Researcher: The surface this nanobody covers is a patch of strands and loops, part greasy and part charged, on a carboxypeptidase regulatory-like domain-containing protein from Actinomycetes.

The target sequence is: MDEQMRGRVVDGAGRGVADATVMVLRAPGPVPDIAAVSDADGRFVFDSLPAGTYRLRAVGPDGRQGEADVTVPGSGEYQEGVIIRLSGPSAHY

The starting nanobody is: EVQLVESGGGQVETGGSLRLSCQASGSTFRSYYMAWFRQRPGKEREFVATITPRRQLPTYGSSVKGRFTISRDNAKSTVYLQMNSLKPEDTAVYYCYADSEDDDSWGQGTQVTVSS

Modeller: None of these binders has been made or tested; the structures and binding effects are all predictions. Residues are numbered sequentially along each chain, not by an antibody scheme.

Researcher: Do the binder mutations R54G and L57V together improve or worsen binding?

Modeller: They are predicted to worsen it. In the starting CDR2, R54 rests against target D33 and hydrogen-bonds to it through the backbone, while L57 only grazes it. The mutant has no reliable placement on the target. Glycine may leave the loop too flexible, but the two mutations can't be separated.

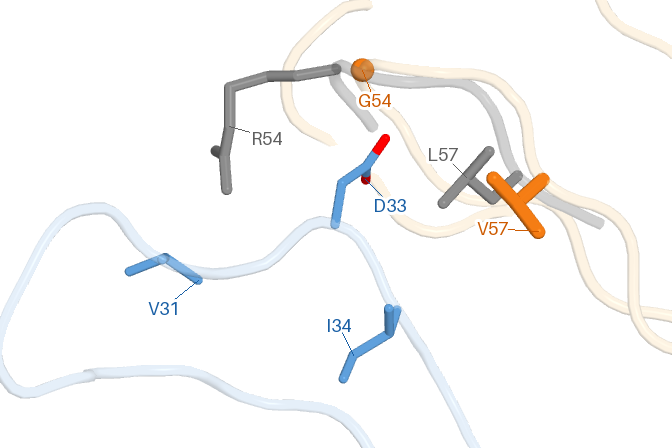
R54G and L57V near target V31, D33 and I34, with old side chains gray, new ones orange and target residues blue. Each close-up shows one of several predicted models, with close polar atoms joined by dashes; some don't hold up in repeat predictions, and the text doesn't count them.

Researcher: Is the Y33F, R54F, R55L mutant a stronger binder than the running best?

Modeller: No, it is predicted to be weaker, and its position is uncertain. CDR1's Y33 lies against target M23 and hydrogen-bonds to the backbone of V24 and I34, which phenylalanine's side chain cannot do. CDR2 also gives up both arginines beside the acidic target D33. Either loss could matter.

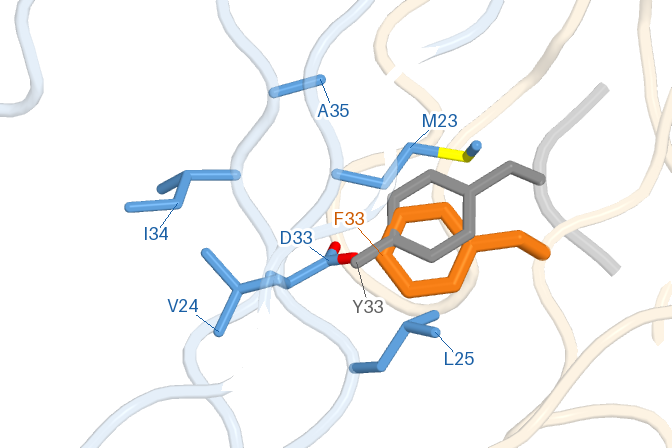
Y33F beside target M23, V24 and I34.

Researcher: Any binding benefit from T59V with S100N?

Modeller: Yes, a predicted benefit, and this becomes the running best. CDR2's T59 touches target V37; valine, similar in shape but wholly nonpolar, touches both V37 and A35, which plausibly suits that greasy spot. In CDR3, S100's backbone hydrogen bond to target R57 fades to a faint contact with asparagine. The valine is the likelier contributor, though it isn't isolated.

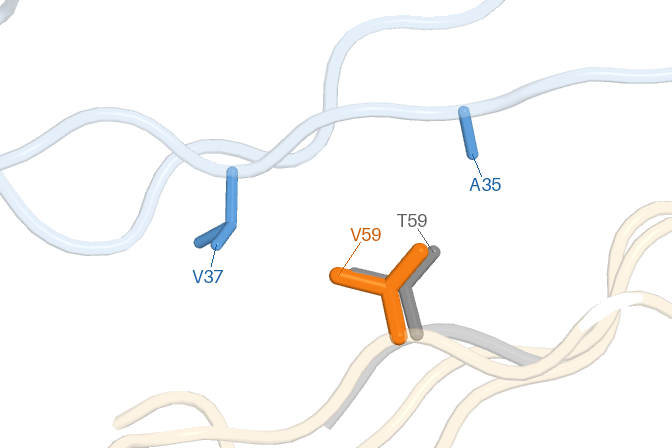
T59V beside target A35 and V37.

Researcher: Does adding L57F and Y97F help or hurt?

Modeller: It hurts predicted binding. The larger ring at binder position 57 still only brushes target D33. In CDR3, F97 sits against target V59 just as the tyrosine does. It lacks the hydroxyl that can reach target Q65 in the starting design, but the immediate contacts don't explain the drop.

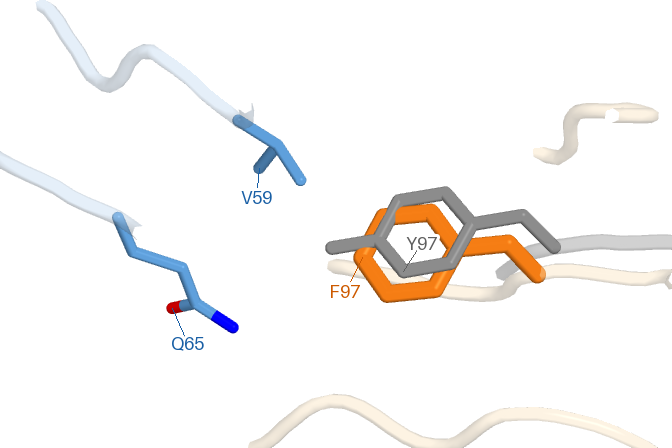
Y97F with target V59 and Q65.

Researcher: Would L57R with Y97S bind more strongly than the running best?

Modeller: No, the prediction is weaker. Arginine skims target D33 and I34 as leucine does. Serine, apparently too short, loses the tyrosine's contact with target V59. Two other hydrogen bonds also go: binder T52 to the backbone of target D33, and binder D104 to target Q65.

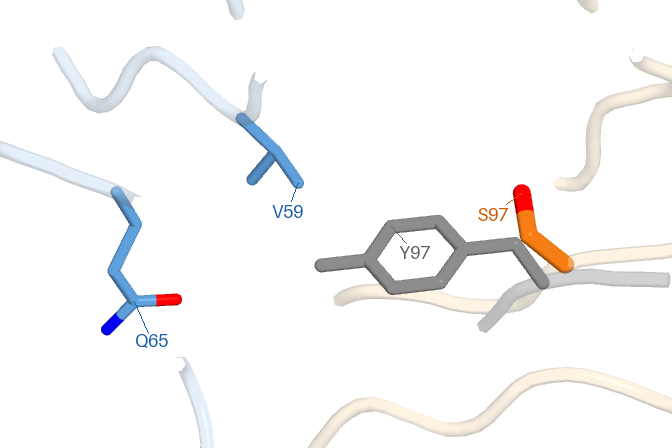
Y97S with target V59 and Q65.

Researcher: Is anything gained from Q56G and D99P?

Modeller: Yes, a large predicted gain, and both are carried forward. CDR2 position 56 hardly meets target D33 either way. In CDR3, proline gives up D99's salt bridge with target R57 but stays against M23. The binder shifts: its Y33 leaves target A35 for V24 and L25, its F37 moves from target P61 to V59, and its R45 leaves P61. I infer that a better nonpolar fit outweighs the salt bridge, though either mutation could drive the shift.

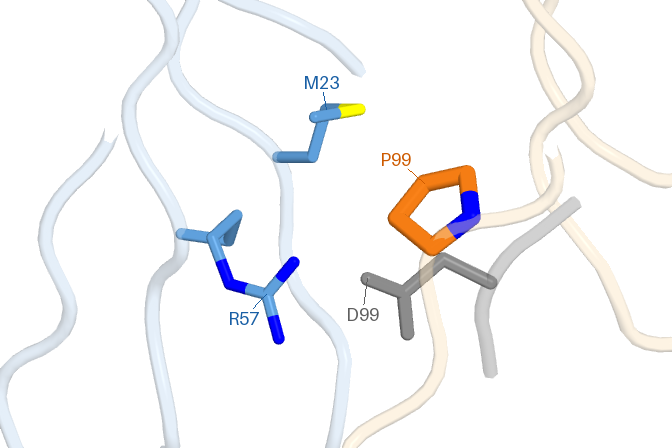
D99P near target M23 and R57, with the old binder laid onto the new pose.

Researcher: Do R30S, R55K and E101D improve or worsen binding?

Modeller: They improve it in the prediction, giving a new running best. CDR1 position 30 has no lasting contact before or after. Binder K55 stays against target D33 with its backbone hydrogen bond, but loses the arginine's salt bridge and another hydrogen bond; binder R54 also stops leaning on D33. In CDR3, E101 rests on target L25 and R26, whereas the shorter D101 forms salt bridges with target R26 and R55. That pairing may outweigh the losses.

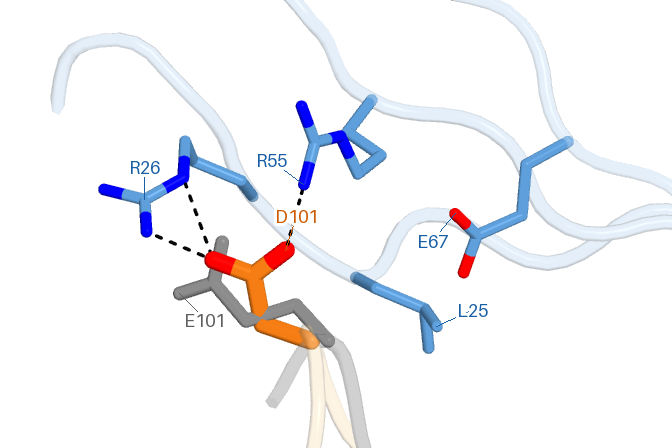
E101D among target L25, R26 and R55.

Researcher: Is the T52N, Y97I, P99E mutant a stronger binder?

Modeller: No, it is predicted to be far weaker, with no trustworthy pose. In the running best, CDR2's T52 hydrogen-bonds to target D33 and nestles against I34, Y97 now hydrogen-bonds to target R57 and Q65, and P99 covers M23. Isoleucine can't make those side-chain bonds and glutamate puts charge beside methionine, but the blame can't be divided.

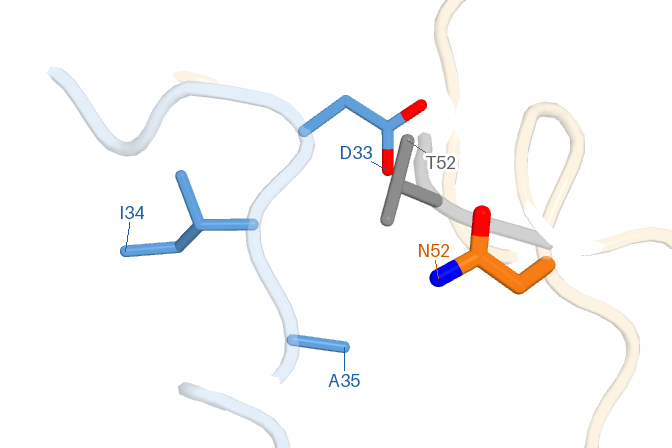
T52N beside target D33, I34 and A35.

Researcher: Any benefit from R54G with Y97M?

Modeller: None; the pair is a predicted liability. Glycine loses R54's hydrogen bonds to target D33 and the backbone of V31. Methionine replaces Y97's bonds to target R57 and Q65 with a light touch on Q65. Binder K55 also lets go of target D33, and Y33 of L25, so the loosening seems to spread.

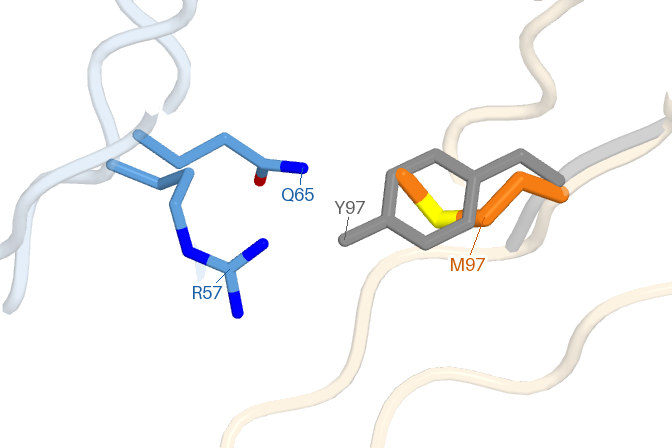
Y97M with target R57 and Q65.

Researcher: Can you tell me whether K55Q and D104R improve or worsen binding to the target?

Modeller: They greatly worsen it, as modelled. Glutamine preserves K55's contacts with target D33. In CDR3, D104 has a salt bridge with target R57, whereas arginine brings a like charge and merely grazes target Q65, A91 and Y93. The binder slides, returning its F37 to target P61 and pulling its Y33 away from V24 and L25. I suspect the charge reversal.

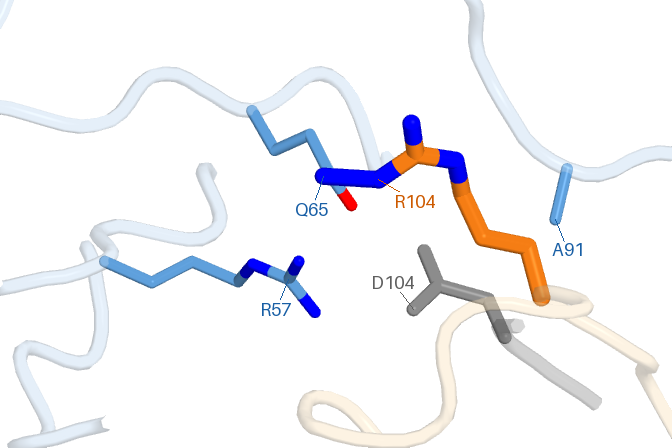
D104R near target R57, Q65 and A91, with the old binder laid onto the new pose.

Researcher: Does T52D, P53W, R54F bind more strongly than the running best?

Modeller: No, it is expected to be far weaker, and no dependable pose emerges. Aspartate would put a negative charge where T52 bonds to the acidic target D33. Bulky tryptophan replaces a proline that just skirts target P32 and D33, and phenylalanine can't hydrogen-bond to the V31 backbone through its side chain. Any of these could unseat CDR2.

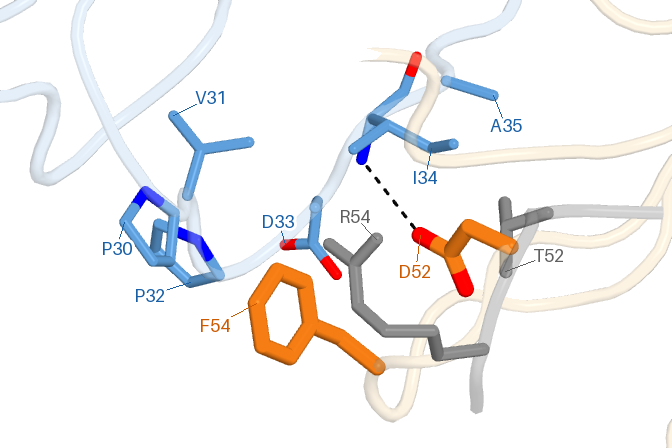
T52D and R54F beside the target stretch from P30 to A35.

Researcher: Is there a binding benefit from Y33E with P99Q?

Modeller: None; they are a major predicted liability, leaving the placement unresolved. Binder Y33 spreads over target M23, V24 and L25 while bonding to the backbone, and P99 also lies on M23. Two polar replacements probably leave that greasy patch poorly covered.

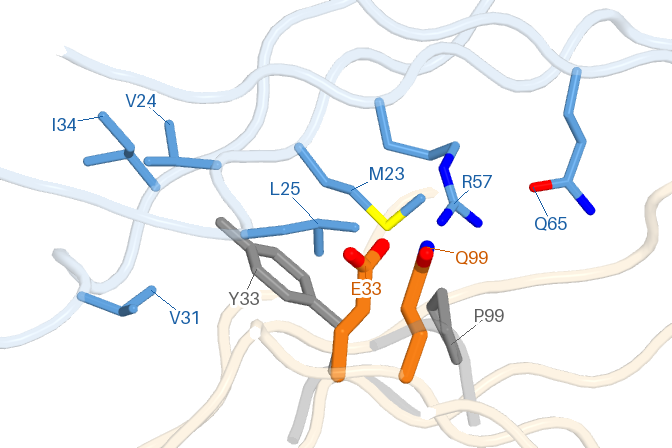
Y33E and P99Q near target M23, V24 and L25, with the mutant laid onto the earlier design's pose.

Researcher: Do L57R and D104W improve or worsen things?

Modeller: They sharply worsen predicted binding. Binder position 57 stays marginal, with arginine brushing target D33 and I34. Tryptophan lies against target R57 and Q65 but forfeits D104's salt bridge, and framework E46 loses touch with target D62. Bulk seems a poor substitute for that charge pair.

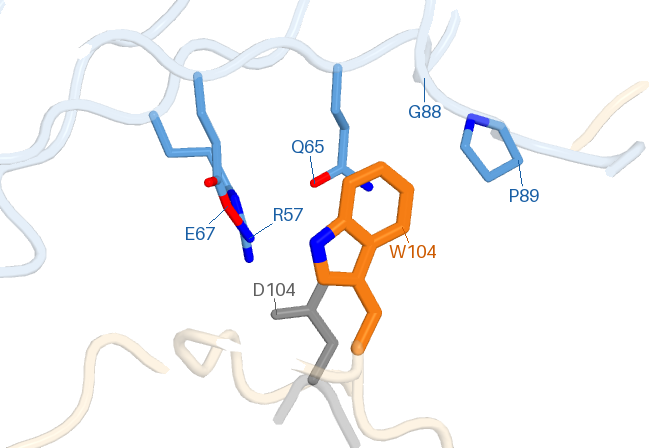
D104W beside target R57 and Q65.

Researcher: Is the N100S, D101E, D104E mutant stronger than the running best?

Modeller: No, far weaker by prediction. Serine loses the backbone hydrogen bond that N100 now makes to target R57. E101 pairs with target R26 but no longer R55, while E104 keeps the bridge to R57. Binder Y33 also leaves target L25, and F47 leaves P61. The charges are unchanged, so side-chain length may matter too.

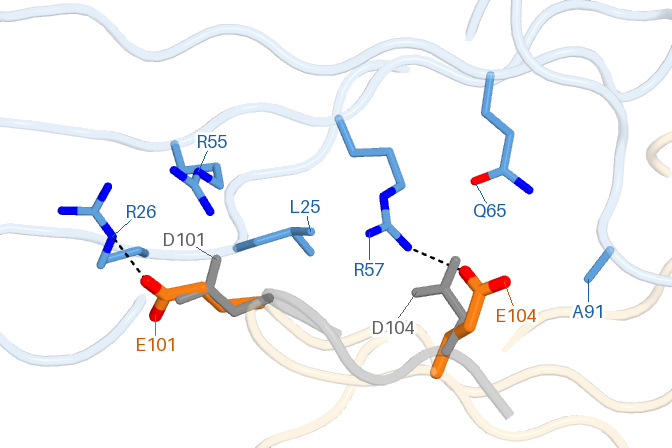
D101E and D104E with target R26, R55 and R57.

Researcher: Any benefit from K55R, P99V and D101E?

Modeller: None; predicted binding falls. Arginine matches K55's contacts with target D33, and valine touches target L25 as well as M23, but E101 again misses target R55. The binder shifts, gaining a backbone bond from its R45 to target D62 while bringing its E44 near that like charge. Framework F37 and F47 lose target G63 and V59 respectively. The valine's extra contact apparently can't compensate.

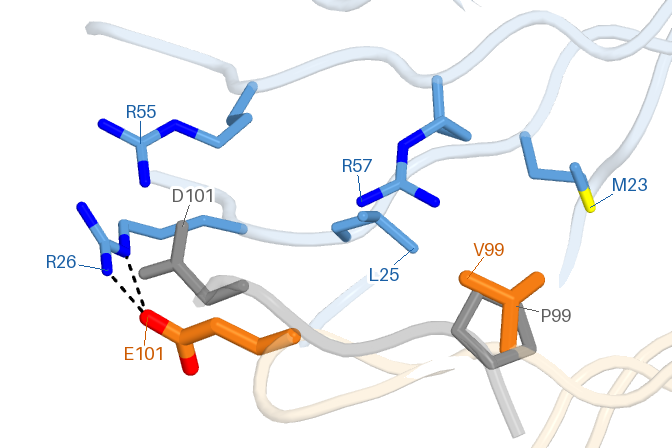
D101E and P99V with target M23, L25, R26 and R55.

Researcher: Do Y97A and D101Y help or hurt?

Modeller: They hurt greatly in the prediction. Neither new residue holds a contact with the target. Y97's hydrogen bonds to target R57 and Q65 go, as do D101's salt bridges to target R26 and R55, and binder Y33 slips off L25. Alanine presumably lacks the reach, and tyrosine the charge.

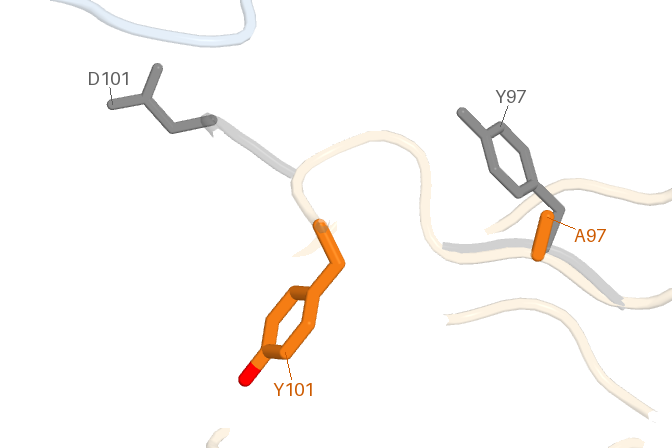
D101Y and Y97A, with the old binder laid onto the new pose and no target residue close enough to draw.

Researcher: Is T52W with D102F a stronger binder?

Modeller: No, it is predicted to be far weaker, with no settled position. CDR3's D102 has no consistent target contact to lose, whereas T52 sits against target D33 and I34. Tryptophan is probably too large there, though the phenylalanine could contribute.

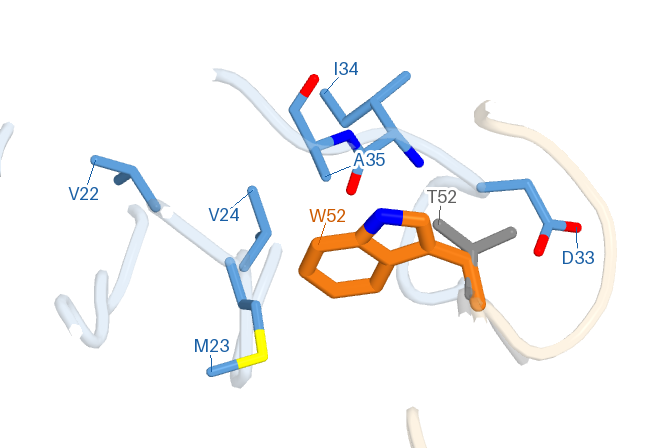
T52W near target D33, I34 and A35, with the mutant laid onto the earlier design's pose.

Researcher: Which design is best overall?

Modeller: The one carrying R30S, R55K, Q56G, T59V, D99P, S100N and E101D. It has a confident modelled interface and is predicted to bind far better than the start.

Its sequence is: EVQLVESGGGQVETGGSLRLSCQASGSTFSSYYMAWFRQRPGKEREFVATITPRKGLPVYGSSVKGRFTISRDNAKSTVYLQMNSLKPEDTAVYYCYAPNDDDDSWGQGTQVTVSS

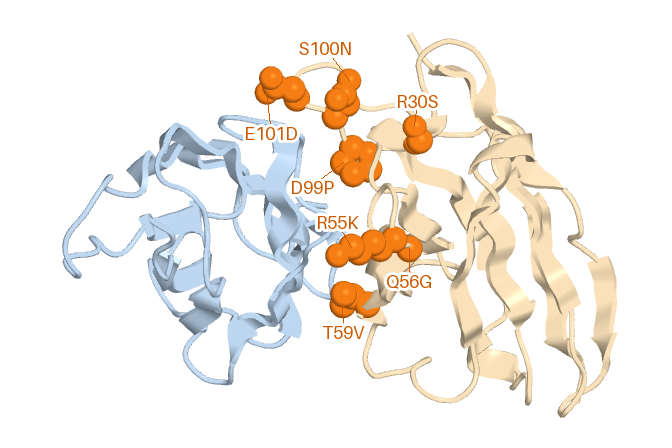
The whole final complex, with the target pale blue, the binder pale orange and side chains that differ from the start as orange spheres.

Researcher: What does this target want from a binder?

Modeller: Every mutant combines changes, so single positions are inferences. The predictions favor nonpolar cover for target M23, V24 and L25, supplied by binder Y33 and P99, with the tyrosine also bonding to target backbone. Framework F37 and F47 cover the target's V59 to G63 stretch, and binder V59 ends up against target T21.

At target D33, they favor a small hydrogen-bonding T52, with R54 and K55 offering backbone bonds. Along the target's arginines, they favor short acids, D101 for R26 and R55 and D104 for R57, together with N100's backbone bond to R57 and Y97 reaching both R57 and Q65.

They argue against bulk or negative charge at binder 52, polar replacements at 33 and 99, giving up R54 or Y97, and lengthening, neutralizing or reversing the acids at 101 and 104.